Antibody mutations at an acidic site on a bacterial cytosolic protein

Let's begin with a glutamate. It sits on a strand of our target, a bacterial cytosolic protein, where the starting antibody Fv meets it with both an arginine and a leucine. Around it lie more acidic residues, mixed with aromatic and aliphatic ones.

Here is the target: MKPTKVILKDASYLHSKTSITFILKDVVIEEDNKIYYFDTSATFEDQEVKFEFALFDSDMDNLKHMDCDNPVTEIYFIEPDLHFTIIDFNQELLCIYIDFDSGLRHSNMATESGISLRINVAKSDFTKFINELASLH

And here is the starting Fv: VH: EVQLVESGAEVKKPGSSVKVSCKASGGTLDRNAFSWVRQAPGQGLEWMGGINPKYGTTNYAQKFQGRVTITADRSTSTVYMELSGLRSEDTAVYYCARGPPSDYYDTFILWGRGTLVTVSS VL: QSVLTQPPSASGTPGQRVTISCSGSSSNIGGNDVYWYQQLPGTAPKLLIYRNSFRMSGVPDRFSGSKSGTSASLAISGLRSEDEADYYCATYDDSLDANVFGGGTKLTVL

The predicted pose of the binder on its target:
Amino acid sequence: MKPTKVILKDASYLHSKTSITFILKDVVIEEDNKIYYFDTSATFEDQEVKFEFALFDSDMDNLKHMDCDNPVTEIYFIEPDLHFTIIDFNQELLCIYIDFDSGLRHSNMATESGISLRINVAKSDFTKFINELASLH
Amino acid sequence: EVQLVESGAEVKKPGSSVKVSCKASGGTLDRNAFSWVRQAPGQGLEWMGGINPKYGTTNYAQKFQGRVTITADRSTSTVYMELSGLRSEDTAVYYCARGPPSDYYDTFILWGRGTLVTVSS
Amino acid sequence: QSVLTQPPSASGTPGQRVTISCSGSSSNIGGNDVYWYQQLPGTAPKLLIYRNSFRMSGVPDRFSGSKSGTSASLAISGLRSEDEADYYCATYDDSLDANVFGGGTKLTVL
Repeated sequence: MKPTKVILKDASYLHSKTSITFILKDVVIEEDNKIYYFDTSATFEDQEVKFEFALFDSDMDNLKHMDCDNPVTEIYFIEPDLHFTIIDFNQELLCIYIDFDSGLRHSNMATESGISLRINVAKSDFTKFINELASLH
Repeated sequence: EVQLVESGAEVKKPGSSVKVSCKASGGTLDRNAFSWVRQAPGQGLEWMGGINPKYGTTNYAQKFQGRVTITADRSTSTVYMELSGLRSEDTAVYYCARGPPSDYYDTFILWGRGTLVTVSS
Repeated sequence: QSVLTQPPSASGTPGQRVTISCSGSSSNIGGNDVYWYQQLPGTAPKLLIYRNSFRMSGVPDRFSGSKSGTSASLAISGLRSEDEADYYCATYDDSLDANVFGGGTKLTVL
């Protein structure tokens, strides 16, 4: 059985080689929570950031009801390693900052500092990406 | 399903120690940080400390520093909390709790049912 | 005793809106996300709200969280008898290098 893969590519992917990929590895049930574990890879040019990331069914429910009508939308997840900042500034494209929290956490908090990967994405492609992630649930 | 299964209730004398276990049944310790939170009868929740089993790092609330030891046995998927020098005010329900899949202790998503520890002479 | 201050009790009648406050400082709520837990009698706490305002799956949309400055608030609209429980706010405190809970609020539905 081939693994489920969800990818978001930059609008100029053929040149930028910029994308983020989620490969589903495991699904775990804990009481009322369902947790989807991904091998996650963010690439830009010849560089790569890899990490394990988890989405809860709560995250997927929030994504299903997400509204991007505002000039700036932020998507937070239960796991703080990854965050999206979405800027809607023209008719066709979204500017998306994919934020990676710096380093591993000190013993008990996220830093809310780190690096960002900026991509431009067609609105329809972003909607498809969100729907693919949310529909895993 | 992953569950946090805590050891049974205990009655202890003042001055002794107690060691409570928390087994991650159906799961591993490799992905999550664990905390211990206690609640005295009729009182609120109190965070005692936590452990990241992957790295072996611990953090303890200052109130319990020197009296509490939190350990993990990754081979049995079990986290332990040992509290020494017990006093009557240590009578409480002791919960283990587990955060999200990263190295954070600050979000308590999965909880054990709690272990009552009674300290009386 | 509690670093985060909550009213010890709150009450309302069915259908009303109730808010539960959580007051802290710049070393906790001012710089860190707030979480809300519900504890029904005789049970372990359950996470309701994470990162100030996001609901866990299965939590009715009549529960909402917010944060402003060094304070946070949990609002429950359309109050129902099953909402009767203890409610705790929680966050990380930078000065103590520790997680802290509010003292809890016992919500009574009249």

Every structure and every change in binding I describe is computed, and none is measured. Numbering runs sequentially along each chain, without an antibody scheme, and our glutamate is the target's E30. Each mutant is compared with its parent, the best design so far.

1. We start with light-chain R55N in CDR-L2, where the arginine only grazes the target's S58 and N62. Computationally, the mutant binds comparably to the parent, so we keep the arginine. Asparagine grazes the same residues, which suggests that the positive charge contributes little here.

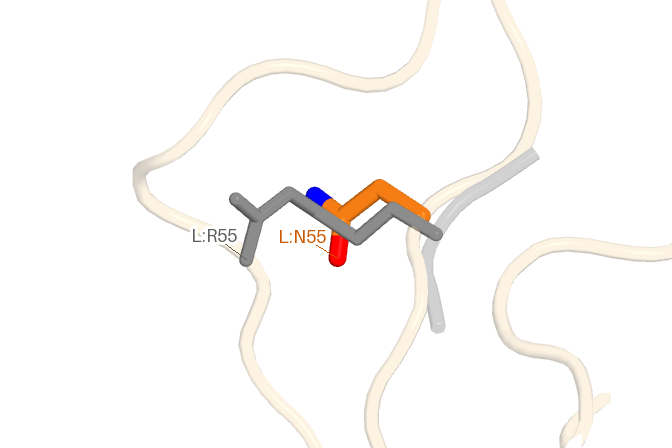
Light-chain R55N, with no target residue near enough to draw; close-ups show old side chains in gray, new ones in orange and target residues in blue. Only one of the repeated predictions is pictured each time, with dashes for its possible hydrogen bonds; only those that persist from model to model count as bonds in the text.

2. Next door is light-chain F54Y. The phenylalanine rests against the target's Y76. As I read the prediction, this is a gain for binding, and the mutant becomes the parent. Tyrosine keeps that contact, also touches the target's N62, and hydrogen-bonds to the backbone of its E74 and Y76. The likely benefit is a hydroxyl that finds exposed backbone while the ring keeps packing.

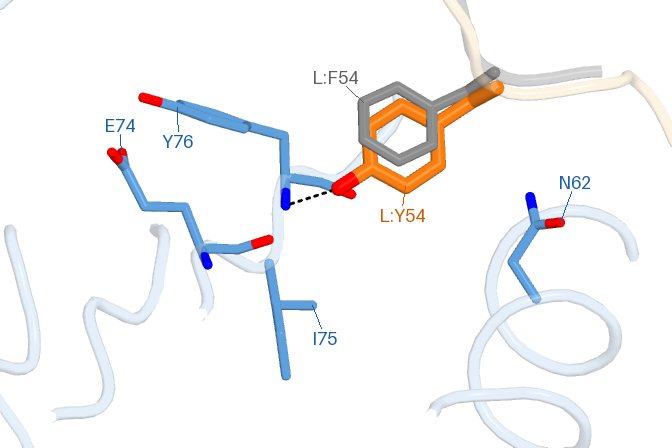
Light-chain F54Y with the target's N62, E74, I75 and Y76.

3. Now we combine heavy-chain S102G and Y104D in CDR-H3 with light-chain Y50H in the framework. S102 touches the target's E79, while Y104 lies against its P80 and N108 through A110 and hydrogen-bonds to its D81 and D101. Y50 packs against the target's I78 and hydrogen-bonds to its D59 and N62. Together, the mutations are expected to leave affinity intact, and the parent stays. Glycine hardly reaches the target, aspartate retains only the contact with P80, and histidine only that with I78. The contacts don't explain why such losses cost so little.

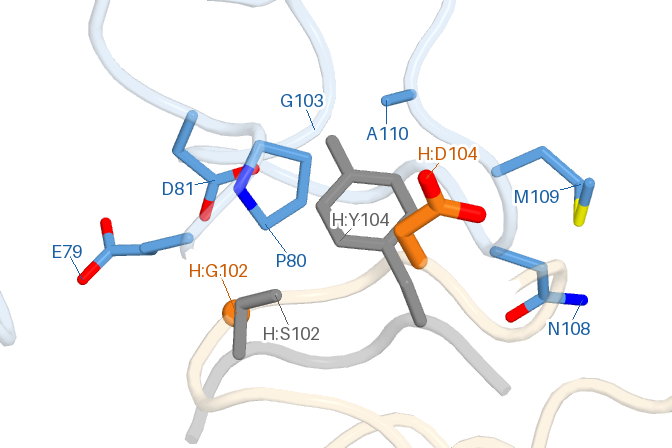
Heavy-chain Y104D and S102G with the target's E79, P80, D81 and N108 through A110.

4. Take light-chain Y50S alone, replacing the tyrosine that spans the target's D59, N62 and I78. With serine in place, predicted binding is far weaker than for the parent, and we drop it. The model cannot place the antibody reliably. Since histidine was tolerated, albeit alongside other mutations, I infer that a ring against I78 matters more than the hydrogen bonds.

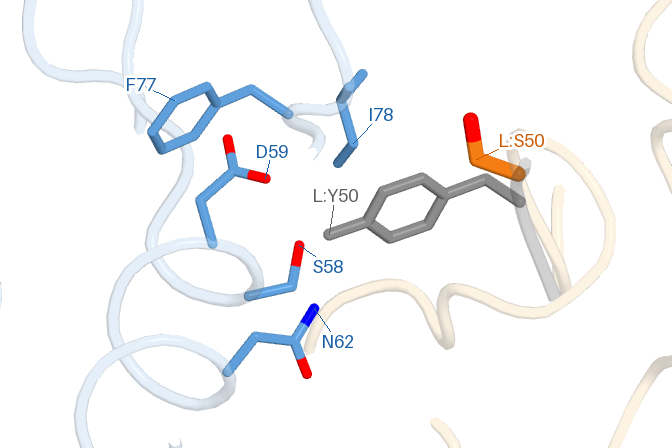
Light-chain Y50S with the target's S58, D59, N62, F77 and I78.

5. Heavy-chain R31G is in CDR-H1, where the arginine forms salt bridges with the target's D26 and E52 and leans on its Y37. In the model, this mutation hurts binding badly and is not kept. No dependable complex emerges. Glycine gives up both charge and packing, and may loosen the loop as well.

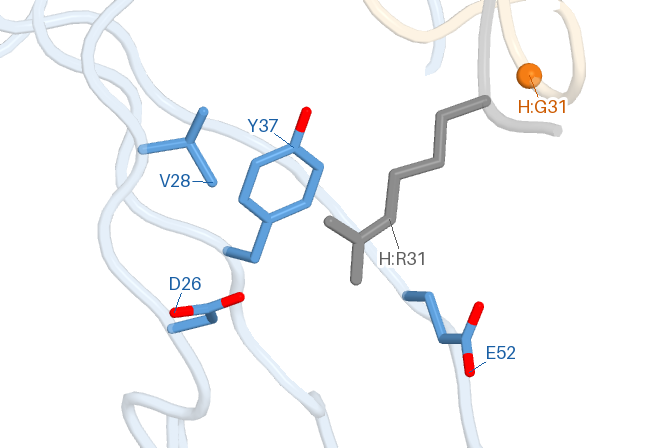
Heavy-chain R31G with the target's D26, V28, Y37 and E52.

6. Heavy-chain L110I swaps isomers in CDR-H3, where the leucine lies against the target's E30 and E31. In terms of predicted binding, it is a large step backward, so leucine stays. The binding mode becomes uncertain. Isoleucine branches closer to the backbone, so I suspect that shape matters here beyond simple hydrophobicity.

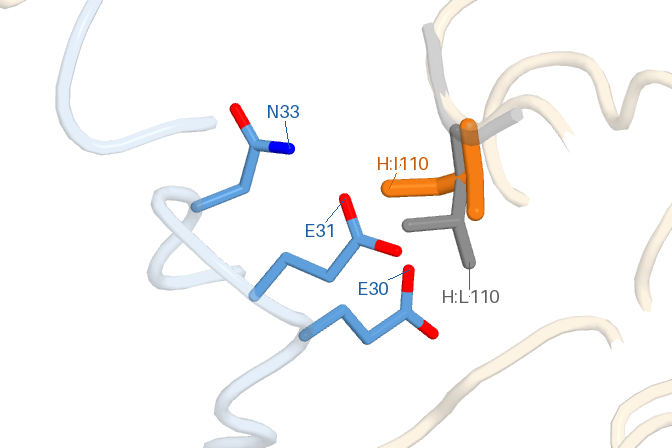
Heavy-chain L110I with the target's E30, E31 and N33.

7. Back in CDR-H1, heavy-chain N32R replaces an asparagine with no lasting target contact. Computationally, this mutant binds more favorably than the parent and takes its place. The arginine forms a salt bridge with the target's E30, although heavy-chain R31 lets go of the target's E52. A long, positive side chain plausibly suits this acidic surface, which asparagine did not engage.

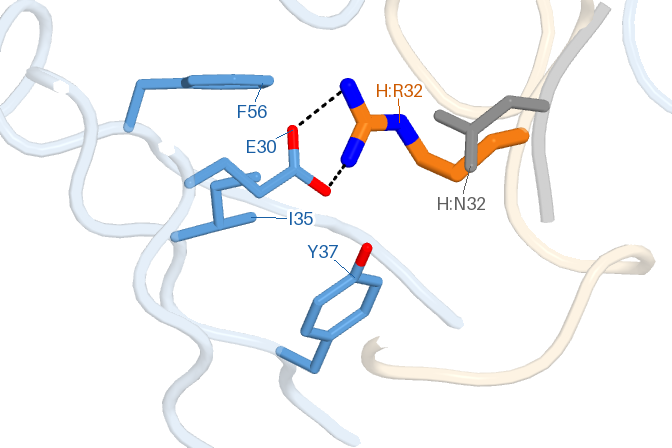
Heavy-chain N32R with the target's E30, I35, Y37 and F56.

8. This mutant carries heavy-chain T57I, S102G and Y104R. T57, in CDR-H2, has no regular partner; S102 now just brushes the target's E79 through D81, and Y104 touches its N108. The way I see the calculation, the set is a heavy loss for binding, and we discard it. Without a trustworthy structure, I cannot assign the loss to any one mutation.

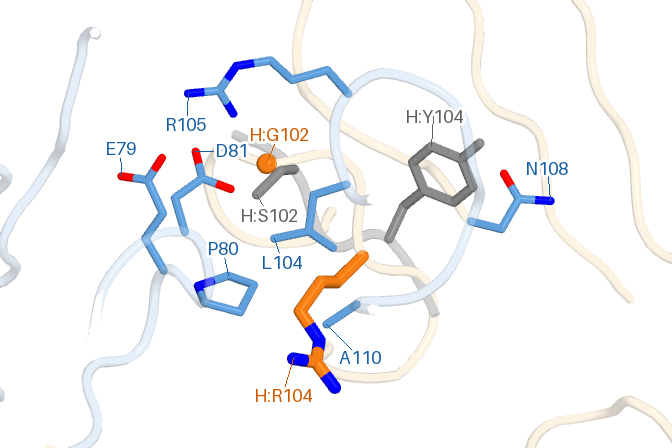
Heavy-chain Y104R and S102G with the target's E79 through D81, R105, N108 and A110.

9. Now heavy-chain T57I is paired with heavy-chain Y105F. The threonine has no consistent contact, and the CDR-H3 tyrosine lies against the target's N108. The pair is expected to lower affinity sharply, so the parent stands. Isoleucine skims N108, while phenylalanine keeps the packing and adds a backbone hydrogen bond there. Elsewhere, heavy-chain R31 loses its salt bridge to the target's D26, but the local contacts offer little explanation for so large a drop.

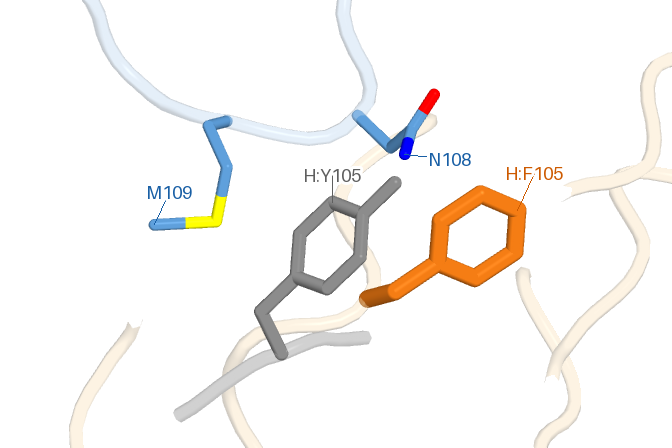
Heavy-chain Y105F with the target's N108 and M109.

10. Here heavy-chain T57I comes with heavy-chain D103S in CDR-H3 and light-chain N99S in CDR-L3. None of the old residues holds a steady target contact. With these in place, modelled binding is stronger, and all three pass into the new parent. I57 grazes the target's N108, S103 grazes its P80, and S99 stays out of contact. Elsewhere, heavy-chain K54 gains a salt bridge with the target's E52. Removing a negative charge near an acidic surface may help, but no mutant isolates that effect.

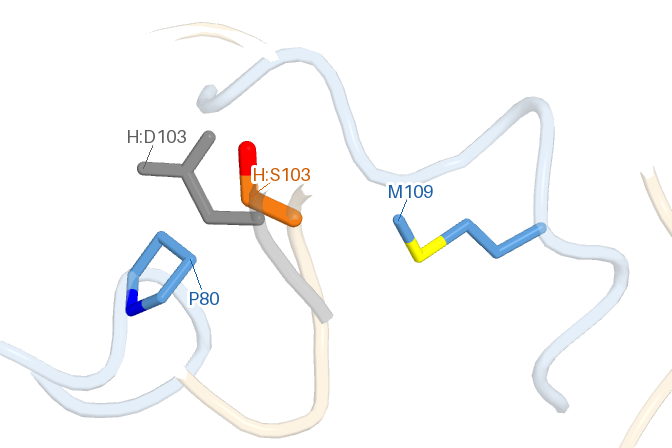
Heavy-chain D103S with the target's P80 and M109.

11. Consider heavy-chain P100D, S103T and L110F, all in CDR-H3. The proline sits against the target's I78 and P80, the serine brushes P80, and the leucine covers the target's E30 and E31. The combination is predicted to hurt binding severely, and we leave it behind. No convincing complex forms. An added acid, a loop freed from proline, or a bulky ring replacing leucine could each be responsible.

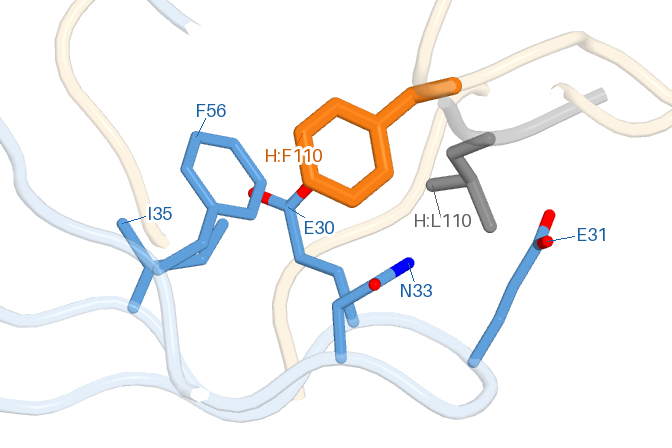
Heavy-chain L110F with the target's E30, E31, N33, I35 and F56.

12. Heavy-chain I109Y changes a CDR-H3 isoleucine that touches the target's F56. In terms of computed binding, it is an improvement, and we carry it forward. Tyrosine packs against the target's E30, N33, I35 and F56, hydrogen-bonds to E30, and reaches N33 through a backbone hydrogen bond. Meanwhile, heavy-chain R32 moves its salt bridge from the target's E30 to E79. A ring with a polar tip seems well matched to this partly hydrophobic, partly acidic patch.

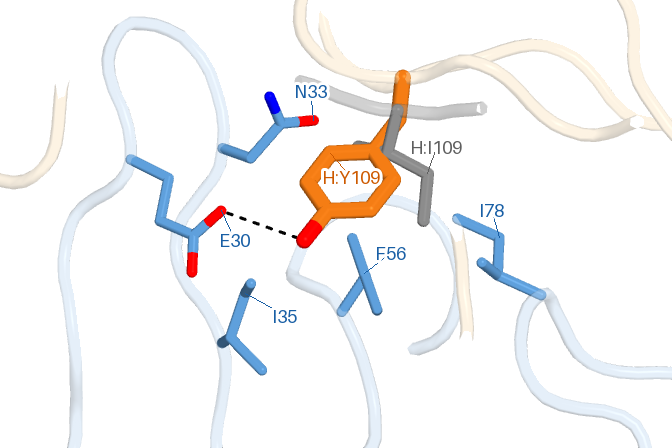
Heavy-chain I109Y with the target's E30, N33, I35, F56 and I78.

13. At the same position, heavy-chain Y109R replaces the tyrosine lying across the target's E30, N33, I35 and F56. Computationally, this mutant compares very unfavorably with the parent, and tyrosine remains. Its placement on the target is unreliable. Arginine could in principle pair with E30, but it probably lacks the hydrophobic packing that both isoleucine and tyrosine offer F56.

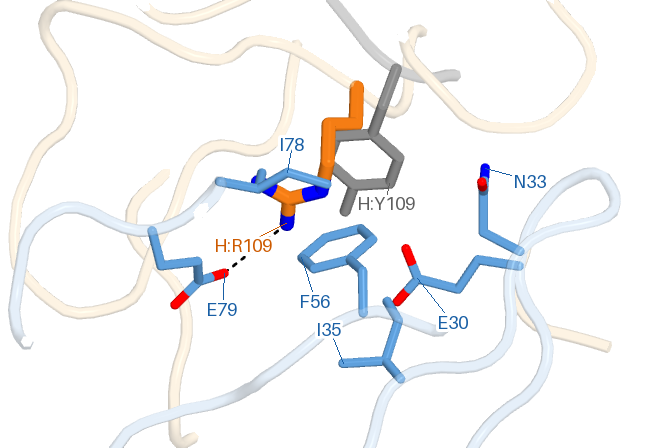
Heavy-chain Y109R with the target's E30, N33, I35, F56, I78 and E79.

14. Next, heavy-chain Y109I takes the ring from that same patch, while light-chain M56S shortens a CDR-L2 methionine resting on the target's I78. To my eye, the prediction shows a major loss for binding, and neither is kept. The model finds no credible arrangement. This sequence differs from mutant 10 only by M56S, which suggests that uncovering I78 adds to the cost of giving up tyrosine.

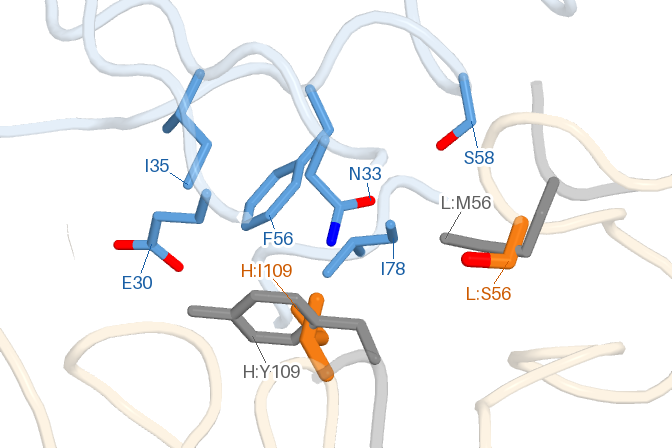
Heavy-chain Y109I and light-chain M56S with the target's E30, N33, I35, F56, S58 and I78.

15. Now we pair heavy-chain Y55Q with light-chain M56E. The CDR-H2 tyrosine lies against the target's S107 and N108, and the methionine against its I78. These mutations are expected to lower affinity greatly, so the parent is unchanged. Glutamine scarcely reaches S107. Glutamate hydrogen-bonds to the target's S58, but leaves I78 and sits near the target's negatively charged D57. Lost packing and repulsion are likely causes, though I cannot apportion them.

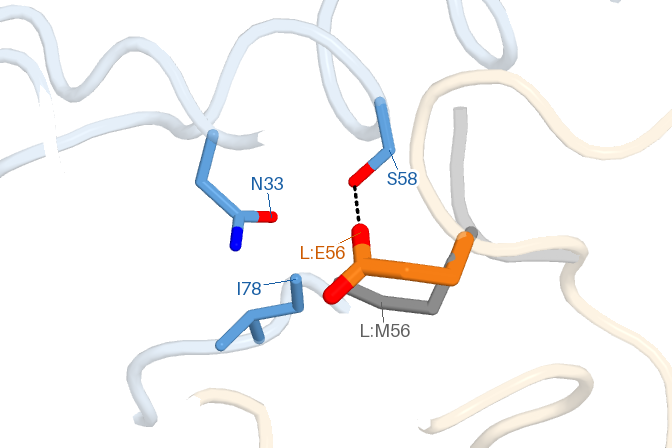
Light-chain M56E with the target's N33, S58 and I78.

16. We return to heavy-chain S102G and Y104R. In this parent, the serine touches the target's P80 and A110, and the tyrosine has no persistent contact. With the pair in place, predicted binding is stronger, and both are adopted. Glycine's backbone hydrogen-bonds to the target's N108, and arginine forms a salt bridge with its E112, perhaps helped by a more flexible loop. Notice that mutant 8 had both of these, plus T57I. Its very different outcome suggests a dependence on the intervening heavy-chain D103S and I109Y or light-chain N99S.

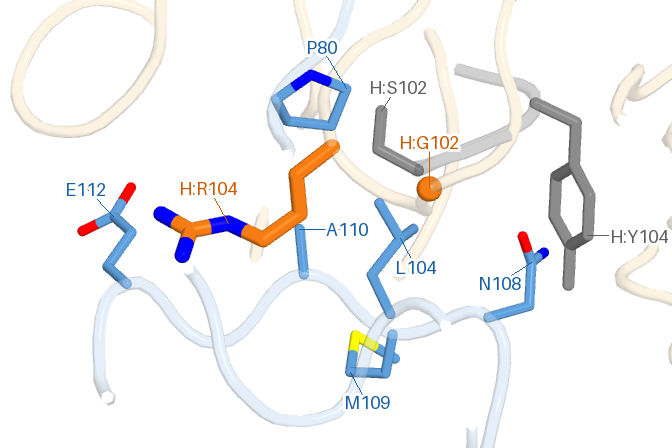
Heavy-chain S102G and Y104R with the target's P80, L104, N108 through A110, and E112.

17. Take heavy-chain Y105F with Y109I. Y105 now packs against the target's P80 and A110 and hydrogen-bonds to its E112, while Y109 covers its E30, N33, I35 and F56. In the calculation, the pair hurts binding considerably, and both tyrosines stay. Phenylalanine holds no steady contact, and isoleucine retains only F56. Mutant 12 already favored tyrosine at 109. The hydroxyl at 105 may matter too, but it is never removed on its own.

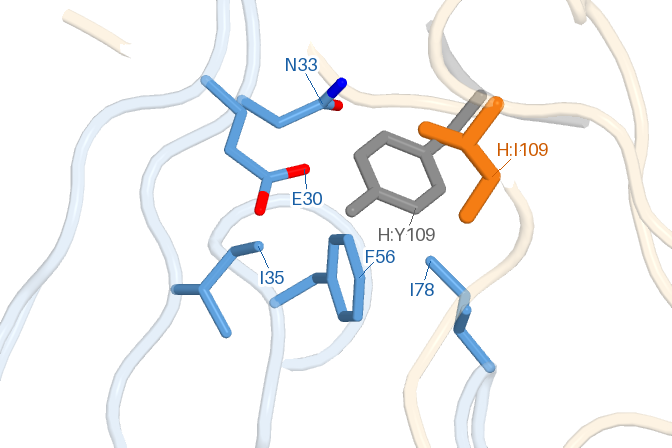
Heavy-chain Y109I with the target's E30, N33, I35, F56 and I78.

The best design overall is mutant 16, predicted to bind far better than the start and modelled with a confident interface. It carries heavy-chain N32R, T57I, S102G, D103S, Y104R and I109Y, and light-chain F54Y and N99S.

Here is its sequence: VH: EVQLVESGAEVKKPGSSVKVSCKASGGTLDRRAFSWVRQAPGQGLEWMGGINPKYGITNYAQKFQGRVTITADRSTSTVYMELSGLRSEDTAVYYCARGPPGSRYDTFYLWGRGTLVTVSS VL: QSVLTQPPSASGTPGQRVTISCSGSSSNIGGNDVYWYQQLPGTAPKLLIYRNSYRMSGVPDRFSGSKSGTSASLAISGLRSEDEADYYCATYDDSLDASVFGGGTKLTVL

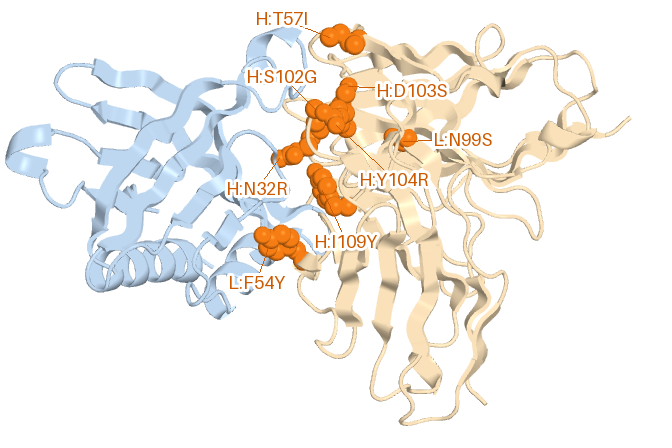
The final complex, with the target in pale blue, the antibody in pale orange and side chains that differ from the start as orange spheres.

So what does this target want? The predictions favor arginines facing its acids: heavy-chain R98 at the target's E30, R32 at its E79 and R104 at its E112, though R104 appears only with G102 and depends on context. They also favor keeping heavy-chain R31, which ends up against the target's Y37.

Where packing and hydrogen bonding are both on offer, they favor tyrosine: heavy-chain 109 between the target's E30 and F56, light-chain 54 at its Y76 and, less certainly, heavy-chain 105 near its E112. The target's I78 seems to want cover from a ring at light-chain 50 and methionine at light-chain 56, while its E30 and E31 suit leucine at heavy-chain 110.

The predictions argue against stripping side chains from these anchors, swapping that leucine for isoleucine, or putting arginine at heavy-chain 109 merely because an acid is near. More tentatively, they discourage placing a negative charge beside the target's D57.